# Editing a helical minibinder against a cold-shock domain

The binder covers a strand-rich face of a CSD (cold-shock domain) protein from a Marinimicrobia bacterium. Exposed aromatic rings lie on this face, bordered by lysines, an acidic stretch and an arginine-bearing loop. The binder has 81 residues and meets the target mainly with its first and third helices.

Target sequence: MNVGIVKKWDQLKGWGFISDLNDDEDYFFNISNVRKGIVIKEGMKVKFDITIGQRGDEAENIGII

Starting binder: SKKEAERLKRWLEKYLARKPRAAKVYEKEVEEIYKFIAKTILAGGKKELLDKLYHMLIDFVELVDEFEEEERRKEKKEKNQ

Computed backbone of the complex, before any changes:
């Protein structure tokens, strides 16, 4: 389980970036990978899993801490 | 900051390494993004430029995702025929 900060969130497009606090890398995410009932905002600290999928390295199972 | 722009450059490099078809199809868009990354780094990672860079990257991912979705439809259609 990774922990990061939401650096950018485009609500209209449903895409954003998380900067991982441990590995100093950025991960892309889609709204479909955010846990139910969570409203994403820039600056939010989140927990997530890294996956290698059709869109490349993505953050998934995104939840608040 | 400059470090944030450098992280996004690495992210883009990894992203494109997994998408050789899209990188070829959209090579002009990729070139424009790399030019803007270089501009952002030279400006020391100025917040306004970073914000625009994030938007450019999100727009690009959406473009590539739509391209790859269409490629999947073609492959699925071929299998079903």
């Amino acid at each position: 389980m990774n922990v990061g900060i939401v650096k950018k969130w485009d609500q209209l497009k449903g895409w954003g970036f998380i900067s991982d606090l441990n590995d100093d890398e950025d991960y892309f995410f889609n709204i479909s990978n955010v846990r139910k009932g969570i409203v994403i905002k820039e600056g939010m600290k989140v927990k997530f899993d890294i996956t290698i999928g059709q869109r490349g390295d993505e953050a998934e199972n995104i939840g608040i801490i | 900051s400059k470090k944030e722009a450098e992280r996004l450059k690495r992210w883009l490099e990894k992203y494109l390494a997994r998408k050789p078809r899209a990188a070829k199809v959209y090579e002009k868009e990729v070139e424009e993004i790399y030019k803007f990354i270089a501009k952002t780094i030279l400006a020391g990672g100025k917040k306004e430029l970073l914000d625009k860079l994030y938007h450019m990257l999100i727009d690009f991912v959406e473009l590539v995702d739509e391209f790859e979705e269409e490629e999947r439809r073609k492959e699925k259609k071929e299998k079903n025929q």

All structures and binding effects here come from computation, and none has been measured. Each candidate is made by editing the parent, meaning the best binder so far, and is compared with it.

## Candidate 1

Is the effect of glutamine in place of Arg10, together with asparagine in place of Asp51, positive, negative, or null for affinity?

Prediction: Negative. On helix 3, Asp51 forms a salt bridge with target Lys8, which neutral asparagine reduces to a hydrogen bond. On helix 1, Arg10 only grazes target Asp24 and Glu25, and glutamine makes no lasting contact. The lost charge pair is a plausible cause, but the two edits cannot be separated. Neither is kept.

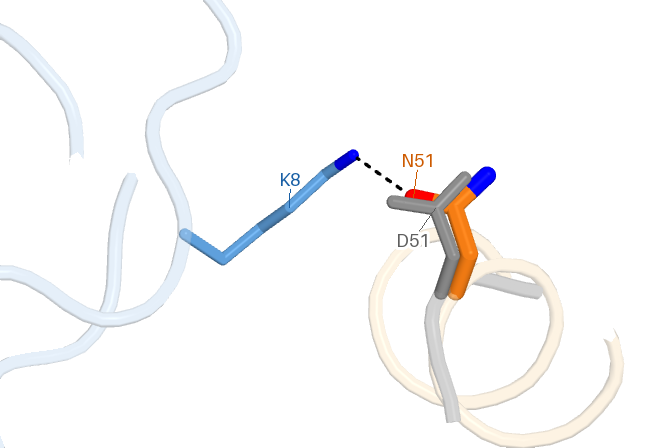
Asparagine in place of Asp51 beside target Lys8, with the old side chain gray, the new one orange and target residues blue. The close-ups each come from a single predicted structure, whose polar contacts are dashed; the text follows the consensus of the predictions, so the two can differ.

## Candidate 2

Which direction does binding move with alanine in place of Thr40?

Prediction: Nowhere; it stays about flat. This position is on helix 2, and neither side chain has a stable contact with the target, which probably explains the indifference. The parent keeps threonine.

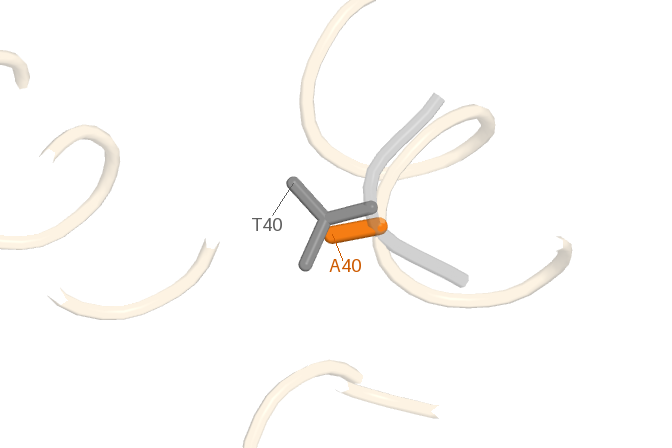
Alanine in place of Thr40, with no target residue near enough to draw.

## Candidate 3

Does glutamate in place of Arg72 improve binding, or is it a liability?

Prediction: Neither; it's roughly neutral. Arg72, far along helix 3, rests against target Gln54 and hydrogen-bonds to it. Glutamate gives up the packing but retains a hydrogen bond. An uncharged amide can partner either residue, so charge seems to matter little here. Arginine stays.

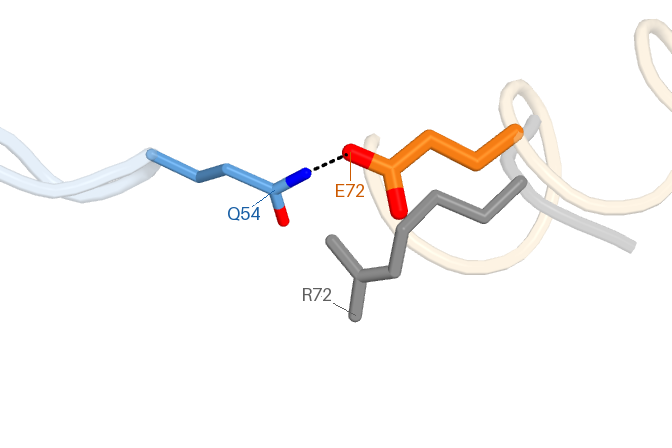
Glutamate in place of Arg72, beside target Gln54.

## Candidate 4

Would histidine in place of Lys3 hurt the binder's grip on the target?

Prediction: No, it would improve it. Near the start of helix 1, Lys3 makes a salt bridge with target Asp24. Histidine instead hydrogen-bonds to that aspartate and lies against it. A compact ring may hold this contact more steadily than a long, flexible lysine. This candidate becomes the parent.

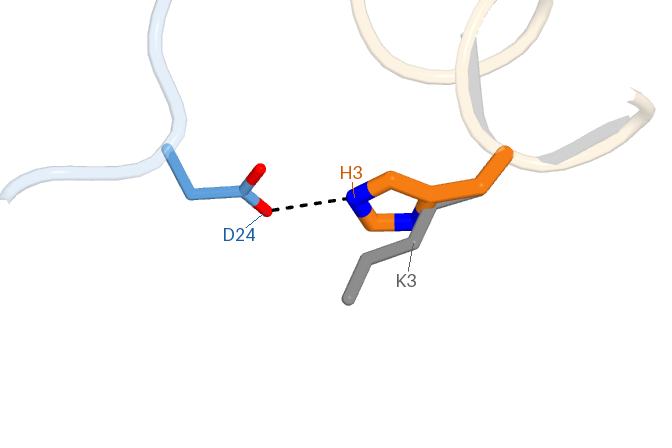
Histidine in place of Lys3, beside target Asp24.

## Candidate 5

Is the effect of tyrosine in place of Glu62 on affinity positive, negative, or null?

Prediction: Positive, and large. Glu62, on helix 3, pairs with the charge of target Lys13. Tyrosine trades that salt bridge for packing against both Lys13 and target Trp15, and the binder's Asp65 also settles against Trp15. Covering the exposed tryptophan and the lysine's hydrocarbon stem is probably worth more than a charge pair open to water. Tyr62 joins His3 in the parent.

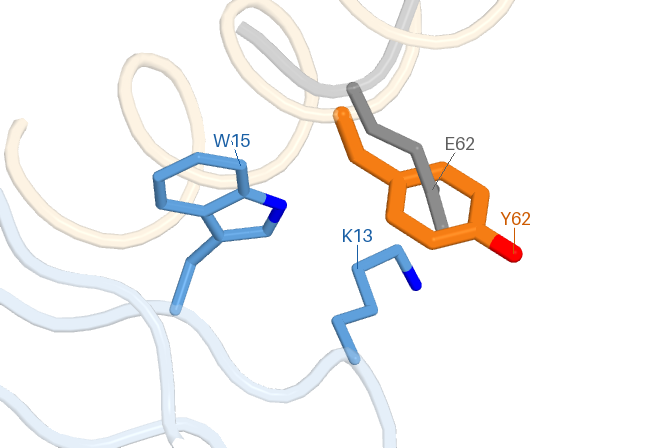
Tyrosine in place of Glu62, with target Lys13 and Trp15.

## Candidate 6

Which direction does binding move with lysine in place of His3?

Prediction: Sharply downward. Histidine's hydrogen bond and packing with target Asp24 disappear, and this time lysine finds no steady partner. The binder's Arg7 and Trp11 also stop packing against target Asp26, suggesting that histidine helps seat this part of helix 1. His3 is retained.

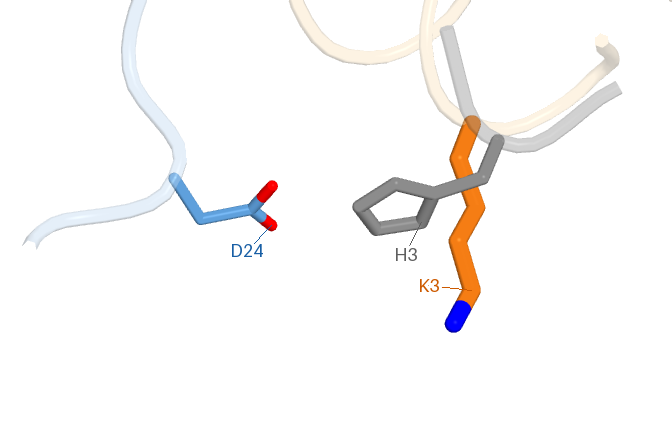
Lysine in place of His3, near target Asp24.

## Candidate 7

Does isoleucine in place of Arg18 improve binding, or is it a liability?

Prediction: It's a liability. From the end of helix 1, Arg18 lies across target Gly56 and forms a salt bridge with target Asp57. Isoleucine, short and uncharged, packs against target Arg55 instead. That nonpolar contact apparently cannot make up for the charge pair, and the edit is dropped.

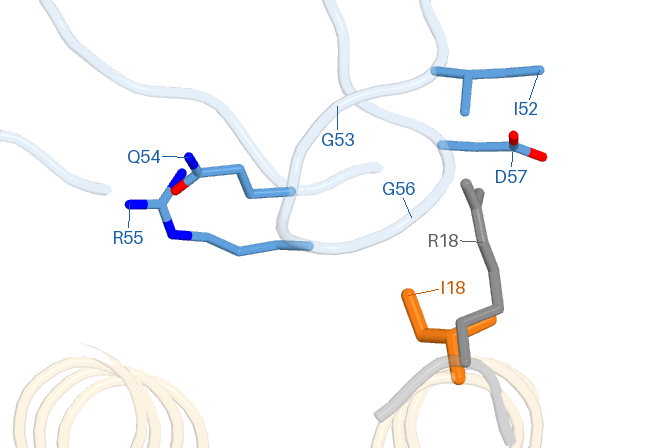
Isoleucine in place of Arg18, beside the target segment from Ile52 to Asp57.

## Candidate 8

Would serine in place of Asp59 hurt the binder's grip on the target?

Prediction: Yes, it would weaken binding greatly. Asp59, on helix 3, makes a salt bridge with target Lys13 while sitting near the like charge of target Asp10. Serine removes that repulsion but hardly reaches the lysine. The attraction seems to count for much more, perhaps because Glu62 is no longer there to pair with Lys13. Asp59 stays.

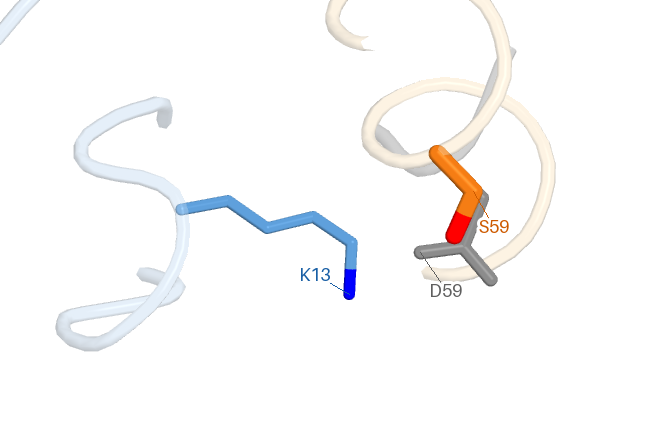
Serine in place of Asp59, near target Lys13.

## Candidate 9

Is the effect of glutamine in place of His55, together with isoleucine in place of Val61, positive, negative, or null for affinity?

Prediction: Positive. Both positions are on helix 3. In the parent, His55 only brushes target Lys8, whereas glutamine packs against it and hydrogen-bonds to target Asp10. Val61 touches target Trp15 and Phe28, and isoleucine, one carbon larger, reaches target Phe17 too. The binder's Tyr54 also gains a hydrogen bond to target Ser19. Either edit could account for the gain, and both enter the parent.

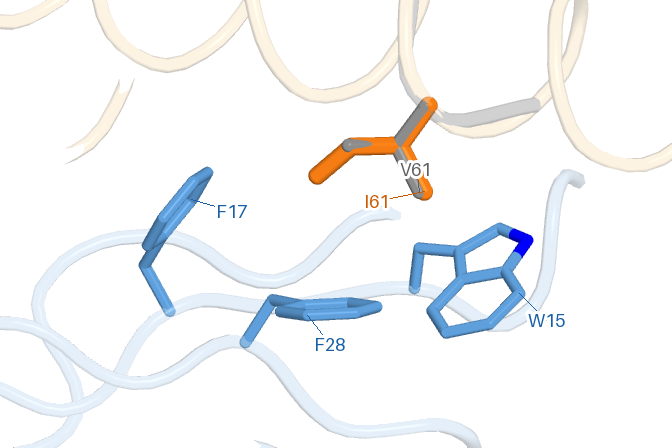
Isoleucine in place of Val61, with target Trp15, Phe17 and Phe28.

## Candidate 10

Which direction does binding move with alanine in place of Arg7?

Prediction: Downward. Arg7 extends from helix 1 along target Asp24, Glu25 and Asp26, forming salt bridges with both aspartates and a hydrogen bond with target Ser19. Alanine scarcely touches the aspartates, and the binder's Arg10 loses its own bridge to Asp24. This acidic stretch appears to favor a long, positive side chain. The parent is unchanged.

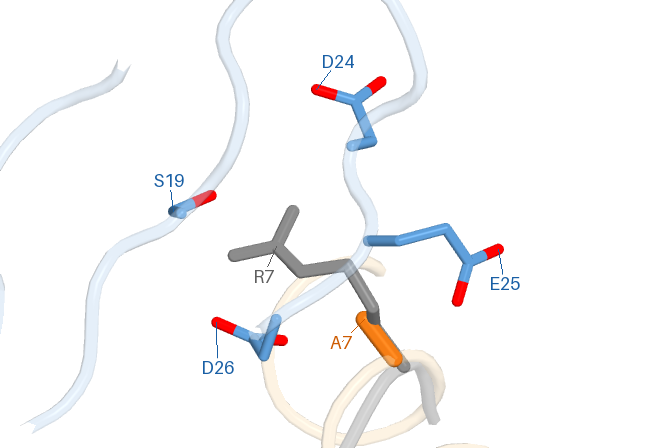
Alanine in place of Arg7, with target Ser19, Asp24, Glu25 and Asp26.

## Candidate 11

Does tyrosine in place of Arg7 improve binding, or is it a liability?

Prediction: It's a serious liability. Of arginine's contacts, tyrosine keeps only the packing against target Asp24. The binder's His3 also loses its hold on that aspartate, as does the Arg10 salt bridge. The ring may cost more than alanine because it disturbs His3 as well as removing the charge. Arg7 remains.

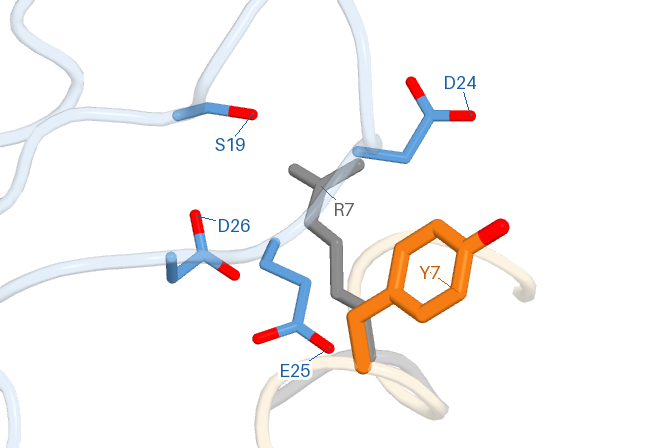
Tyrosine in place of Arg7, with target Ser19, Asp24, Glu25 and Asp26.

## Candidate 12

Would phenylalanine in place of Ile58 hurt the binder's grip on the target?

Prediction: Yes, it would weaken binding. Ile58 sits on helix 3 at the heart of the interface, against target Lys8, Asp10, Trp15, Gly16 and Phe17. Phenylalanine keeps these neighbors and adds target Lys13 and Phe28, so its own contacts do not explain the loss. Elsewhere, binder Tyr15 leaves target Phe28 and binder Lys19 stops packing against target Arg55, hinting that the added bulk shifts the fit. Isoleucine stays.

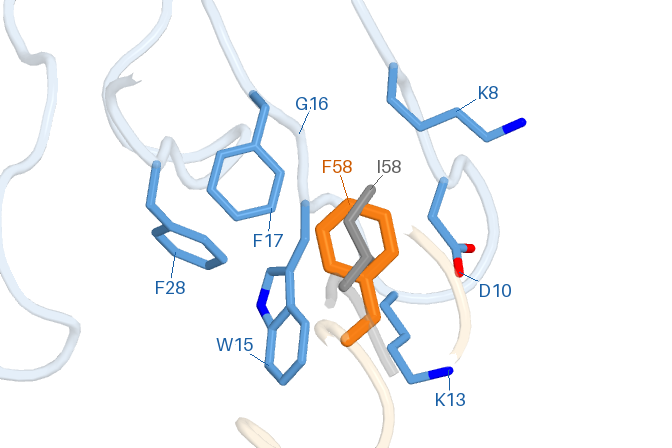
Phenylalanine in place of Ile58, among target residues including Lys8, Trp15, Phe17 and Phe28.

## Candidate 13

Is the effect of methionine in place of Leu8, together with alanine in place of Arg10, positive, negative, or null for affinity?

Prediction: Negative. Both edits loosen helix 1's contact with the acidic stretch. Leu8 packs against target Asp26, which methionine only skims. In this parent, Arg10 binds target Asp24 through a salt bridge and a hydrogen bond to its backbone, and alanine makes neither. The cost cannot be assigned to one edit, and both are discarded.

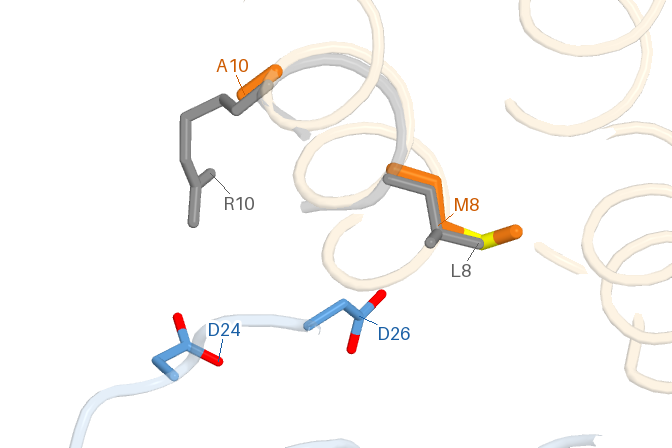
Methionine in place of Leu8 and alanine in place of Arg10, with target Asp24 and Asp26.

## Candidate 14

Which direction does binding move with lysine in place of His3 and glutamate in place of Tyr62?

Prediction: Downward. Lysine makes only glancing contact with target Asp24, where histidine packs and hydrogen-bonds. Glutamate recovers the salt bridge with target Lys13 but gives up contact with target Trp15. The direction agrees with the earlier single edits, though the loss is milder than for lysine alone in Candidate 6, so effects may not simply add across parents. His3 and Tyr62 stay.

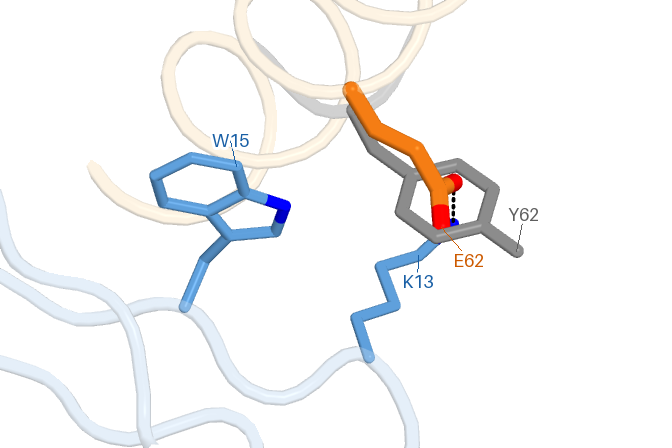
Glutamate in place of Tyr62, with target Lys13 and Trp15.

## Candidate 15

Does phenylalanine in place of Arg7 improve binding, or is it a liability?

Prediction: It's a major liability. Like tyrosine, phenylalanine merely rests on target Asp24, with none of arginine's salt bridges or its hydrogen bond to target Ser19. Again the binder's His3 comes away from Asp24. The similar outcomes point to the uncharged ring as the problem, with or without a hydroxyl. The edit is not carried forward.

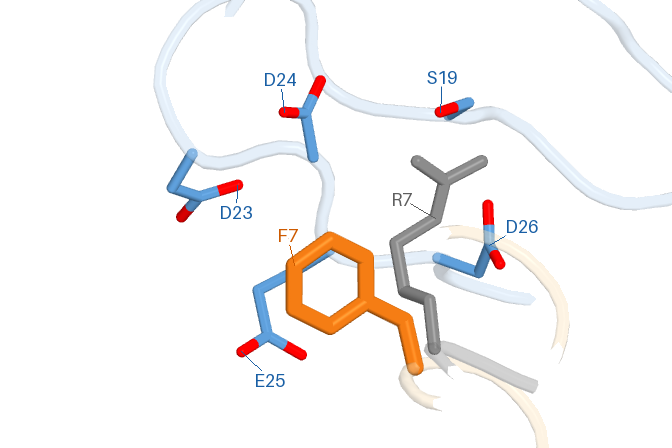
Phenylalanine in place of Arg7, with target Ser19 and the stretch from Asp23 to Asp26.

## Candidate 16

Would asparagine in place of Tyr54, together with arginine in place of Tyr62, hurt the binder's grip on the target?

Prediction: Yes, it would weaken binding severely. Tyr54, on helix 3, packs against target Lys7, Lys8 and Phe17 and hydrogen-bonds to target Ser19 and Asp26. Asparagine keeps only the Lys8 contact. Arginine at 62 still lies against target Lys13 and Trp15, though it brings a positive charge near that lysine. The contacts implicate position 54 more, but neither edit is tested alone. Both tyrosines are kept.

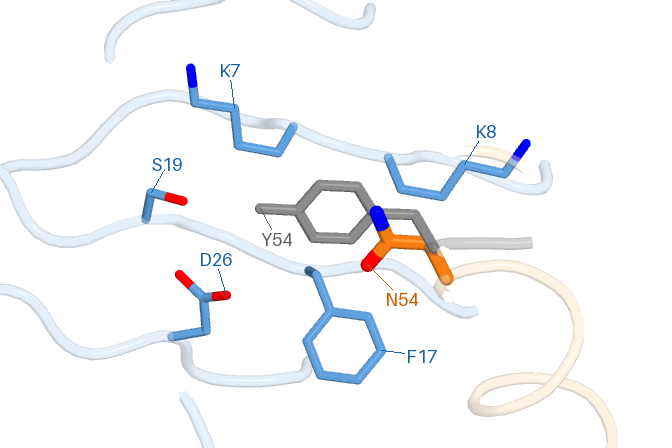
Asparagine in place of Tyr54, with target Lys7, Lys8, Phe17, Ser19 and Asp26.

## Candidate 17

Is the effect of serine in place of Arg18, together with aspartate in place of Gln55, positive, negative, or null for affinity?

Prediction: Negative. Serine barely reaches the target loop, losing arginine's salt bridge with Asp57, its packing on Gly56 and its hydrogen bond to the Gly53 backbone. Aspartate gains a salt bridge with target Lys8 but lacks glutamine's hydrogen bond to target Asp10. Losing Arg18 is costly in Candidate 7 too, but aspartate's share here is unknown. The parent stands.

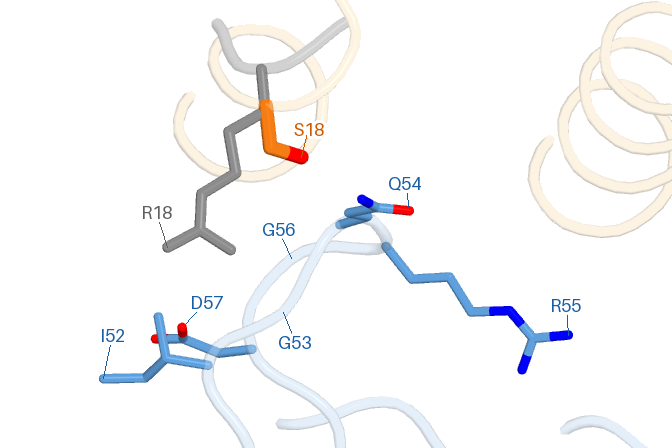
Serine in place of Arg18, beside the target segment from Ile52 to Asp57.

## What this target wants

The best design overall is Candidate 9, which carries His3, Gln55, Ile61 and Tyr62 and is predicted to bind far better than the starting binder.

Final binder: SKHEAERLKRWLEKYLARKPRAAKVYEKEVEEIYKFIAKTILAGGKKELLDKLYQMLIDFIYLVDEFEEEERRKEKKEKNQ

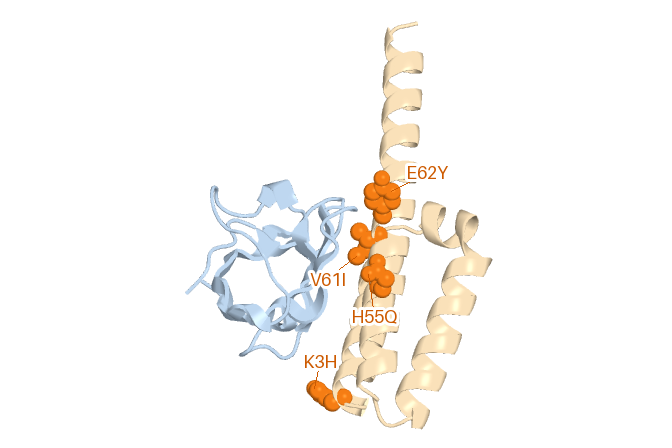
The final complex, with the target pale blue, the binder pale orange and the side chains that differ from the start as orange spheres.

The predictions favor close nonpolar cover for target Trp15, Phe17 and Phe28. The binder supplies it with isoleucines at 58 and 61 and tyrosines at 54 and 62, along with the unedited Trp11, Tyr15 and Leu57. Tyr62 gives the clearest gain, while enlarging Ile58 to phenylalanine is unfavorable.

Around that center, the predictions favor well-placed polar partners: binder His3 and Arg7 for the acidic stretch at target Asp24 to Asp26, binder Arg18 for target Asp57, and binder Asp59 for target Lys13. Evidence for the binder's Leu8, Arg10, Asp51, Tyr54, Gln55 and Ile61 comes only from paired edits, and positions 40 and 72 tolerate the changes tried.

The edits most disfavored on their own are an aromatic ring at 7, serine at 59 and a return to lysine at 3. Salt bridges appear worth keeping on this target unless, as at positions 3 and 62, the replacement fits the same partner more closely.